# Nanobody mutations against a Mucor chromo shadow domain protein

The target is the chromo shadow domain-containing protein of Mucor circinelloides f. lusitanicus.

Target sequence: MKKNMEHIPDYMVKLGYQFPTHWPNKKTEWDVDVKKVCVQASPIDAKVRFTYLEWNNGEKTIHSMKEAHEMIPEKLIHYYEERLQFV

Starting nanobody, numbered sequentially like the target: QVQLVESGGGLVQAGGSLRLSCAASGSIGDFDLMGWYRQAPGKQRELVATIFSDDSMYYADSVKGRFTISRDNAKNTVYLQMNSLKPEDTAVYYCRHLAISGDIVYSYWGQGTQVTVSS

Predicted starting complex, target first:
């Protein structure tokens, strides 16, 4: 818990994102209730990333990439497609 | 630069199987996802299956239970095993590599391989 906080950008903390203590384990609840998805690299290690979720009820939570891949892969793929670098 | 080369497409009867391969030139060890898309005549390109760098997998509903994505890191290759093929699976199949470096997302596409399923 505290070990991971150094990986969270100050900007995200100021926006109210927190690691959850309890959160839905059902994929259908994530598919329905997740409003916004963002992926950000750690400011101290570019190989470490977390998924930042805003829920329909206004709550903001931080999740591992593995959990996000398992729960909302389509939303993540869509998020990446919106941010493509065209070279 | 990454180049992707698909192979394994062809003509097959309904109920048959094909195994698609996507070989990458260059290192893809830090990819965030590899996936397969398909485009049938007159339709938009659609996502079929994805494998993430942590081996989590996604399948479109239309292919769940019939298709399996896998990878071989030693060969820099991603596979799509397609079983119980149906005529509606007829399409050009494209391999896609997405890599995220910092906040930048890079996308590479293969040239595509034709899969034709006859009734």
């Amino acid at each position: 818990m505290k070990k991971n906080m150094e990986h969270i950008p100050d900007y995200m903390v100021k926006l109210g994102y927190q690691f959850p203590t309890h959160w839905p384990n059902k994929k259908t609840e994530w598919d329905v209730d997740v409003k916004k998805v963002c992926v950000q690299a750690s400011p101290i290690d570019a190989k470490v990333r977390f998924t930042y979720l805003e829920w329909n009820n206004g709550e903001k939570t931080i999740h591992s990439m593995k959990e996000a891949h398992e729960m909302i892969p389509e939303k993540l793929i869509h998020y990446y497609e919106e941010r493509l670098q065209f070279v | 630069q990454v180049q992707l080369v698909e192979s394994g497409g062809g003509l097959v009867q309904a109920g048959g199987s094909l195994r698609l391969s996507c070989a990458a030139s260059g290192s893809i060890g830090d990819f965030d996802l590899m996936g397969w898309y398909r485009q049938a005549p007159g339709k938009q390109r659609e996502l079929v299956a994805t494998i993430f760098s942590d081996d989590s997998m996604y399948y479109a509903d239309s292919v769940k239970g019939r298709f399996t994505i896998s990878r071989d890191n030693a060969k820099n290759t991603v596979y799509l095993q397609m079983n119980s093929l149906k005529p509606e699976d007829t399409a050009v199949y494209y391999c896609r590599h997405l890599a995220i470096s910092g906040d930048i997302v890079y996308s590479y596409w293969g040239q595509g391989t034709q899969v034709t399923v006859s009734s």

Nothing here rests on measured binding; every structure and effect is predicted.

## Trial 1: D103N

D103N is a predicted gain for binding. In the binder's CDR3, D103 only grazes target A41, whereas N103 forms a hydrogen bond to that residue's backbone. An amide can donate a hydrogen bond and a charged carboxylate cannot, which probably explains the gain. This design becomes the incumbent, on which further mutations are made.

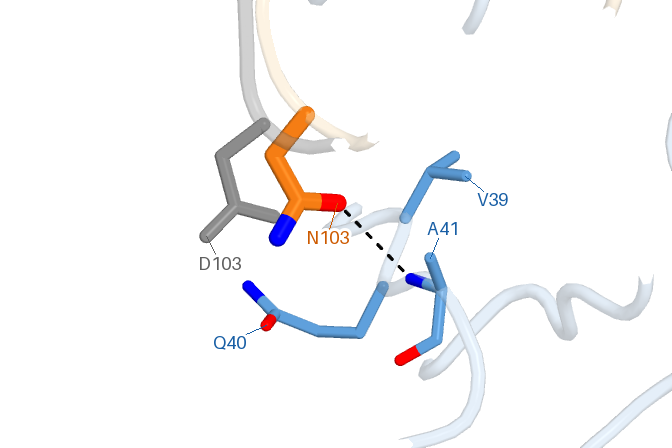
Close-up of D103N, with the old side chain in gray, the new one in orange and target V39, Q40 and A41 in blue. Here and below, any dashes link polar atoms that lie close in one sampled model; some don't hold up in repeat predictions, and the text doesn't count them.

## Trial 2: S53D and S56H

What S53D and S56H do to predicted binding is strengthen it. Both lie in CDR2. Binder S56 touches target H69, while the larger H56 ring also reaches K66 and E70 along the same helix. Position 53 goes from no lasting contact to brushing target H69. Elsewhere, binder Y58 picks up target I77 and binder N103 picks up target Q40. The histidine's wider coverage is a plausible cause, though neither mutation is tested alone. Both join the incumbent.

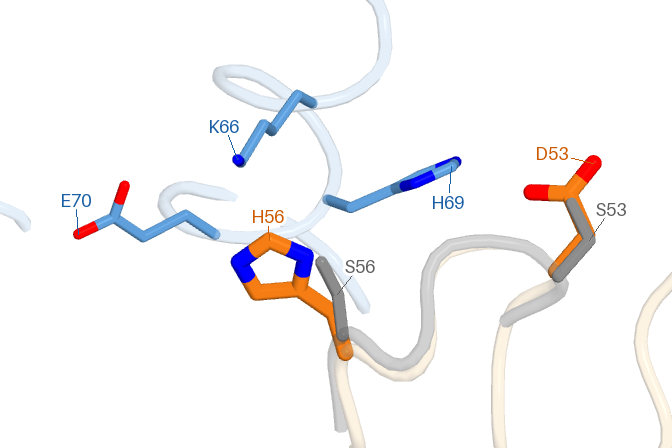
Close-up of S56H and S53D with target K66, H69 and E70.

## Trial 3: R96K and G102N

With R96K and G102N, the binder is predicted to hold the target more loosely than the incumbent does. Both are in CDR3. Lysine keeps arginine's salt bridge to target E81, but the backbone hydrogen bond from G102 to target R49 disappears, and N102 finds no stable partner. Binder N103 also leaves target Q40, although binder L98 and Y108 gain contacts with target L84 and V87. The loop may need glycine's backbone freedom to reach R49. The pair is dropped.

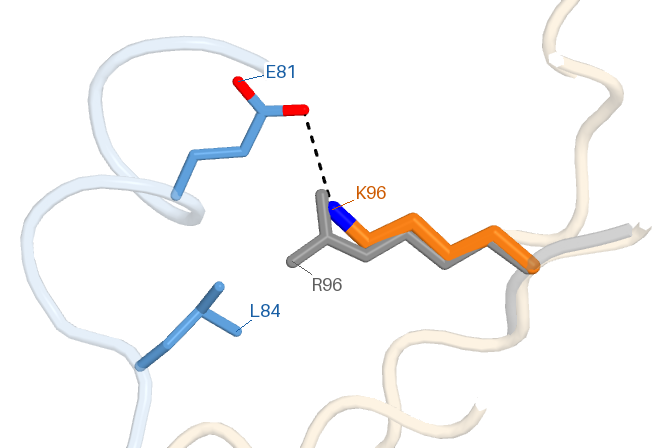
Close-up of R96K with target E81 and L84.

## Trial 4: F52T and V105Q

F52T with V105Q is a large predicted loss for binding. In the incumbent, F52 in CDR2 lies against target H69, P73 and I77, and V105 in CDR3 against target Y80, R83 and L84. The mutant cannot be placed reliably, so its contacts are unknown. Making both hydrophobic side chains polar probably weakens separate anchors at once. Neither mutation is kept.

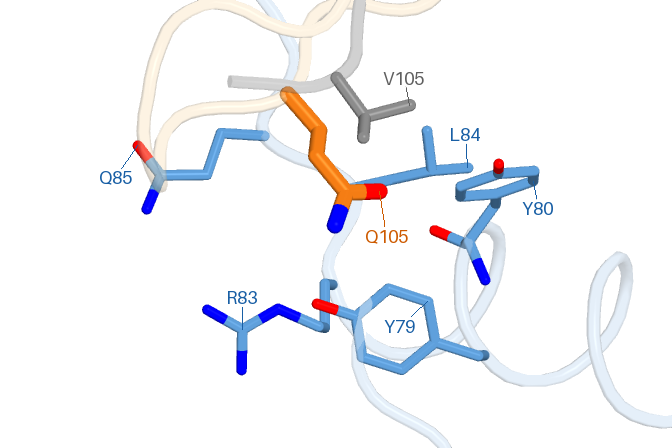
Close-up of V105Q with target Y79, Y80, R83, L84 and Q85.

## Trial 5: V105I

V105I leaves predicted binding about as it is. Like valine, the new CDR3 isoleucine rests on target Y80 and L84. It loses contact with target R83 but shows a backbone hydrogen bond to target Q85, which valine also makes in the starting design. The site appears to accept either branched aliphatic side chain. The incumbent stands.

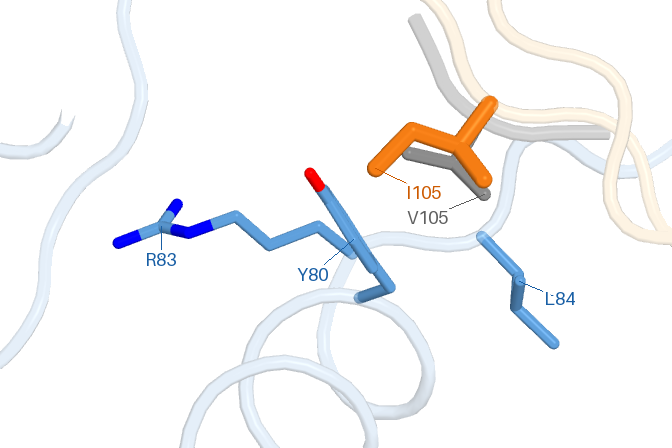
Close-up of V105I with target Y80, R83 and L84.

## Trial 6: G102D and Y106G

The CDR3 pair G102D and Y106G gives a looser predicted binder than the incumbent. The backbone hydrogen bond from position 102 to target R49 is lost, and D102 merely skims target A41 rather than pairing with the arginine. Binder Y106 has no lasting contact in the incumbent, and G106 only brushes target Q85 and V87. The result again suggests a need for glycine at 102, though added flexibility at 106 could contribute. Both are discarded.

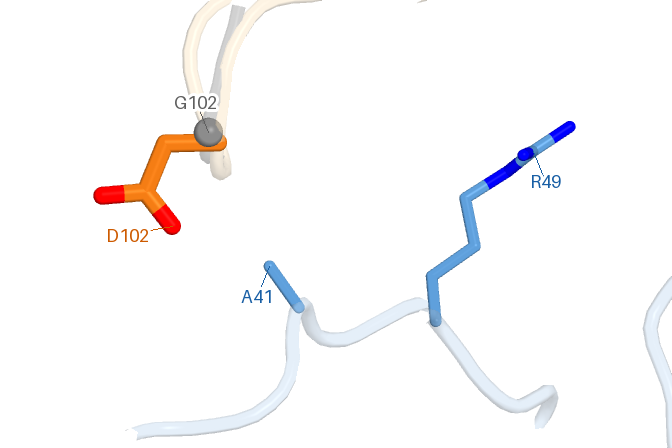
Close-up of G102D with target A41 and R49.

## Trial 7: Y58R and R96K

Y58R with R96K is a large loss for predicted binding. In CDR2, Y58 covers target P73, E74 and I77 and hydrogen-bonds to E74. R58 forms a salt bridge with E74 but gives up the rest of that surface. In CDR3, K96 loses the bridge to target E81 and only grazes E81 and L84. Binder L33, L47 and N103 also lose contacts, while L98 gains target Y80. The new charge pair seems a poor exchange for the ring's packing, but lysine may share the blame. The incumbent is unchanged.

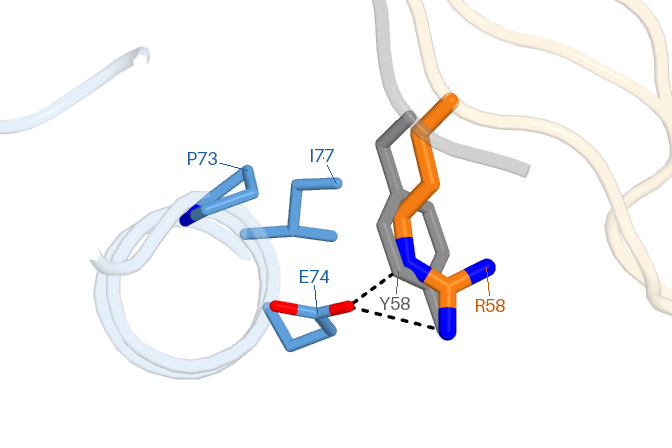
Close-up of Y58R with target P73, E74 and I77.

## Trial 8: L33P and F52L

What L33P and F52L do to modelled binding is weaken it sharply. In CDR1, proline touches target Y80 as leucine does. In CDR2, L52 keeps target H69 and P73 but lacks phenylalanine's reach to I77. The binder shifts: its L47 and T50 also leave target I77, and its D53 takes over the hydrogen bond to target H69 from D54. Leucine may be too small to hold this patch, or proline may distort its loop. Neither is kept.

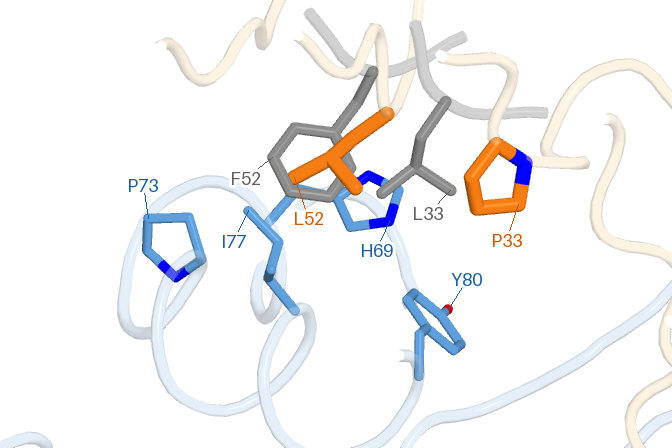
Close-up of F52L and L33P with target H69, P73, I77 and Y80.

## Trial 9: D54G, L98V, I100M and G102Y

Combining D54G, L98V, I100M and G102Y yields a far looser predicted binder than the incumbent. Before mutation, D54 in CDR2 hydrogen-bonds to target H69. In CDR3, L98 grazes target Y80 and L84, I100 leans on Y80, and the G102 backbone bonds to target R49. No dependable complex is predicted afterwards. Losing those hydrogen bonds could matter, but the mutations cannot be separated, and all are dropped.

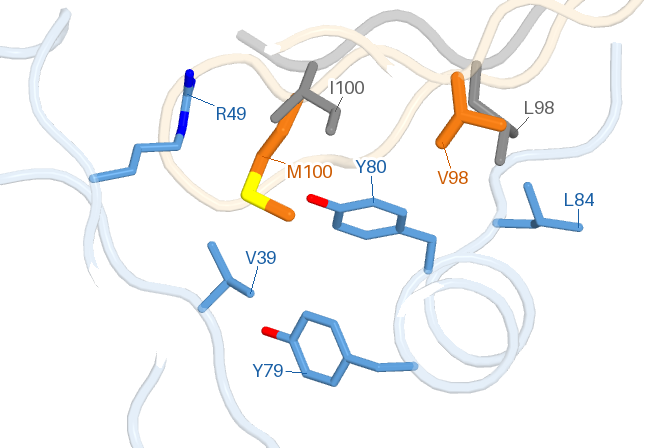
Close-up of I100M and L98V with target V39, R49, Y79, Y80 and L84.

## Trial 10: D54F and S107G

D54F with S107G is a large predicted loss. In CDR2, D54 lies against target H69 and hydrogen-bonds to it, whereas F54 makes no persistent contact. In CDR3, removing the serine side chain leaves position 107 just brushing target L84. Binder F31 gains target Y80, which does not make up the difference. Position 54 seems to need a polar partner for the histidine more than extra hydrophobic surface. The incumbent stays.

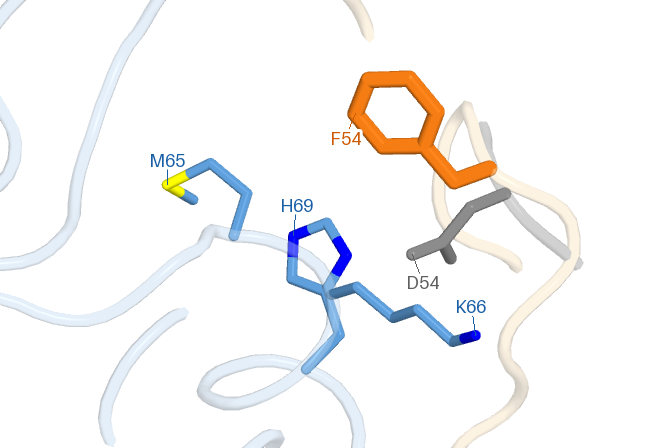
Close-up of D54F with target M65, K66 and H69.

## Trial 11: F31E, Y58K, R96Y and I100D

F31E, Y58K, R96Y and I100D together weaken predicted binding greatly. In the incumbent, F31 in CDR1 grazes target R49, Y58 in CDR2 covers target P73, E74 and I77, and in CDR3 R96 pairs with target E81 while I100 meets target Y80. The mutant's placement is too uncertain to read contacts from. Putting charges on packing positions while removing the salt bridge is a likely cause, with no single culprit identifiable. The set is discarded.

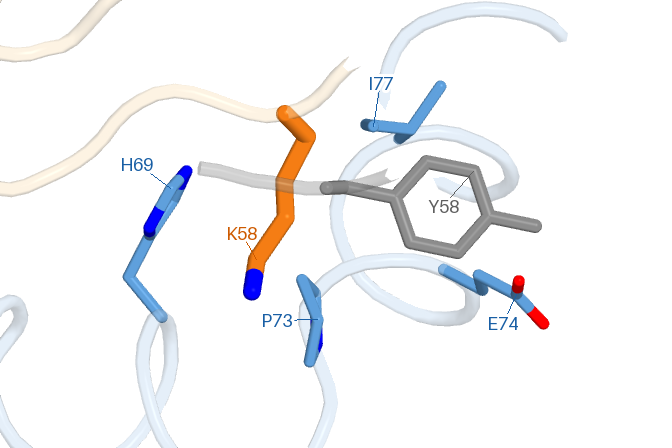
Close-up of Y58K with target H69, P73, E74 and I77.

## Trial 12: F52N and H56P

The binder carrying F52N and H56P in CDR2 is predicted to be much looser than the incumbent. N52 keeps none of phenylalanine's contacts with target H69, P73 and I77. P56 only skims target K66, where histidine also covers H69 and E70. The binder slides toward target M65, and its L33, Y37 and T50 let go of target Y80, E81 and I77, respectively. The rings probably help fix its position along the helices. Neither mutation is carried forward.

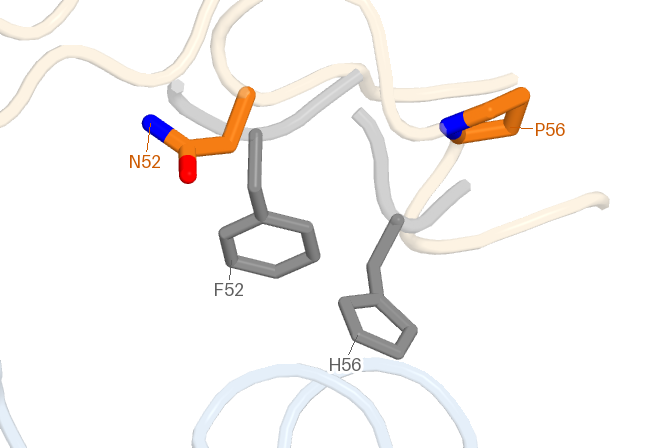
Close-up of H56P and F52N, with the old binder laid onto the new pose and no target residues drawn.

## Trial 13: Y58L and V105F

Y58L with V105F is a predicted loss for binding. In CDR2, leucine still meets target P73 and E74 but loses tyrosine's contact with I77 and, lacking a hydroxyl, the hydrogen bond to E74. In CDR3, F105 touches target Y80, R83 and L84 just as valine does. Binder L47 and N103 come away from target I77 and Q40. The visible damage centres on position 58, though the bulk at 105 may also cost something. Both are dropped.

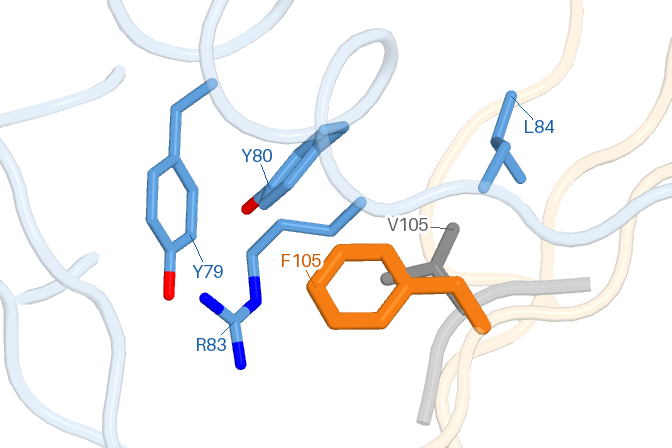
Close-up of V105F with target Y79, Y80, R83 and L84.

## Trial 14: N103T

What N103T does to predicted binding is weaken it. In CDR3, N103 rests against target Q40 and hydrogen-bonds to both Q40 and the A41 backbone. T103 trades these for a backbone hydrogen bond to target R83. As both aspartate and threonine fare worse than asparagine, the amide's reach and donor ability appear to suit this target strand. N103 stays.

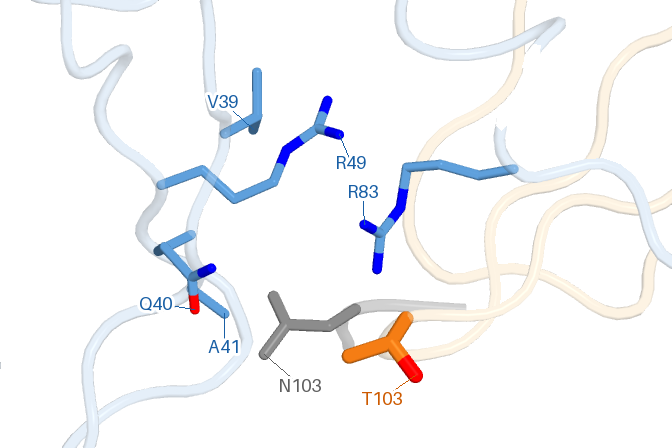
Close-up of N103T with target V39, Q40, A41, R49 and R83.

## Trial 15: D30L and D54W

D30L and D54W produce a far looser predicted binder than the incumbent. Position 30 in CDR1 is marginal, grazing target A46 and K47 before and only K47 after. In CDR2, W54 loses aspartate's hydrogen bond to target H69 and finds no lasting contact. Binder T50 bonds to H69 instead and leaves target I77, binder F52 moves from target P73 toward M65, and binder Y37 loses target E81. This fits a role for D54 in keeping CDR2 aligned. The pair is discarded.

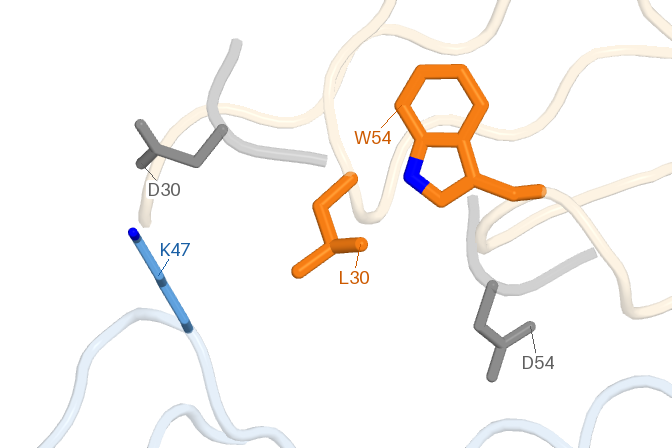
Close-up of D54W and D30L with target K47, the old binder laid onto the new pose.

## Trial 16: T50V, V105I, Y106H and S107A

T50V, V105I, Y106H and S107A together are a predicted gain for binding. Each position keeps its partners: 50 in CDR2 meets target I77, while in CDR3 105 meets target Y80, R83 and L84, 107 meets L84, and 106 has no stable contact. Elsewhere, binder F52 gains target L76, L98 replaces L33 against target Y80, and N103 settles against target A41 rather than Q40.

V50 and A107 remove hydroxyls beside aliphatic target residues, which may make burial cheaper. V105I alone is about neutral in trial 5, so the gain probably involves the other mutations, but none is isolated. All four enter the incumbent.

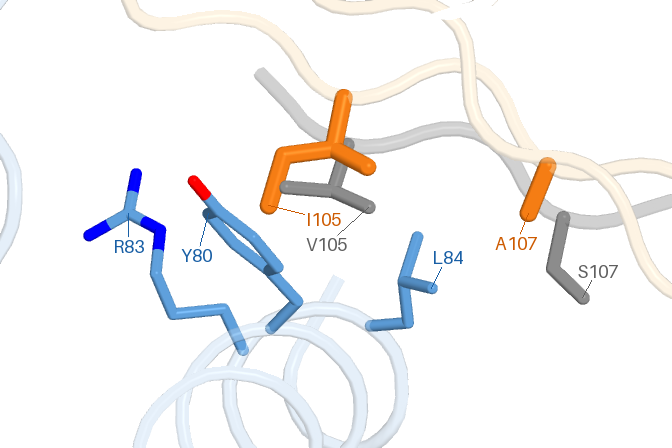
Close-up of V105I and S107A with target Y80, R83 and L84.

## Trial 17: I100Y and I105F

I100Y and I105F, both in CDR3, weaken predicted binding severely. I100 sits between target R49 and Y80, whereas Y100 leaves Y80 and lies against R49 and A41. F105 keeps isoleucine's contacts with target Y80, R83 and L84. Binder N103 loses target A41, including the backbone hydrogen bond, and binder F52 loses target L76. The tyrosine may crowd out the asparagine, although phenylalanine's bulk could contribute. Neither is kept.

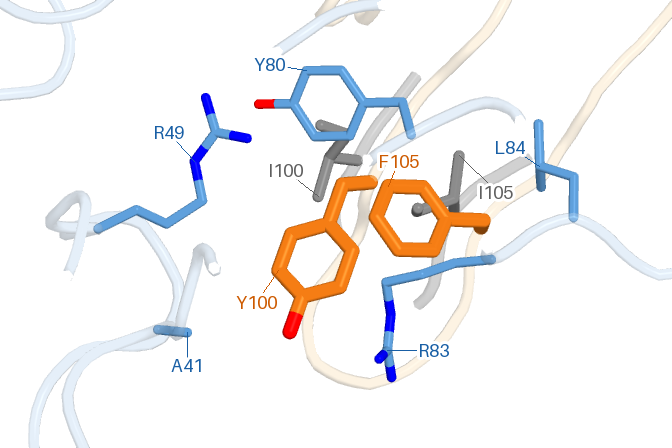
Close-up of I105F and I100Y with target A41, R49, Y80, R83 and L84.

## The resulting design

The best design overall is that of trial 16, carrying T50V, S53D, S56H, D103N, V105I, Y106H and S107A. It is predicted to bind far better than the starting nanobody, with a confidently modelled interface.

Final sequence: QVQLVESGGGLVQAGGSLRLSCAASGSIGDFDLMGWYRQAPGKQRELVAVIFDDDHMYYADSVKGRFTISRDNAKNTVYLQMNSLKPEDTAVYYCRHLAISGNIIHAYWGQGTQVTVSS

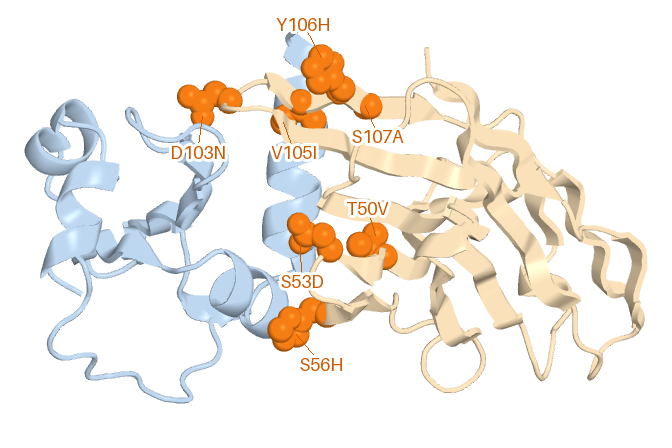
The whole final complex, with the target in pale blue, the binder in pale orange and the side chains that differ from the start as orange spheres.

## What this target wants from a binder

The predictions favor close packing along the target helices from K66 to L84. Rings suit CDR2: binder H56 over target K66, H69 and E70, F52 over target H69, P73, L76 and I77, and Y58 over target P73, E74 and I77. Aliphatic side chains suit the rest, with binder L47 and V50 on target I77, L98 and I100 on target Y80, valine or isoleucine at 105 on target Y80, R83 and L84, and A107 on target L84.

Specific polar partners surround this surface. Binder D54 bonds to target H69, the Y58 hydroxyl to target E74, and R96 and Y37 to target E81, while binder D32 pairs with target R49. Binder N103, whose amide meets the target A41 backbone, is the best-supported preference because it is tested alone. Glycine is favored beside it at 102.

The predictions disfavor smaller side chains at binder 52, replacing D54, Y58, R96 or G102, and aromatic bulk at 100 or 105. These warnings all come from combined mutations, so each is less certain for a position taken alone.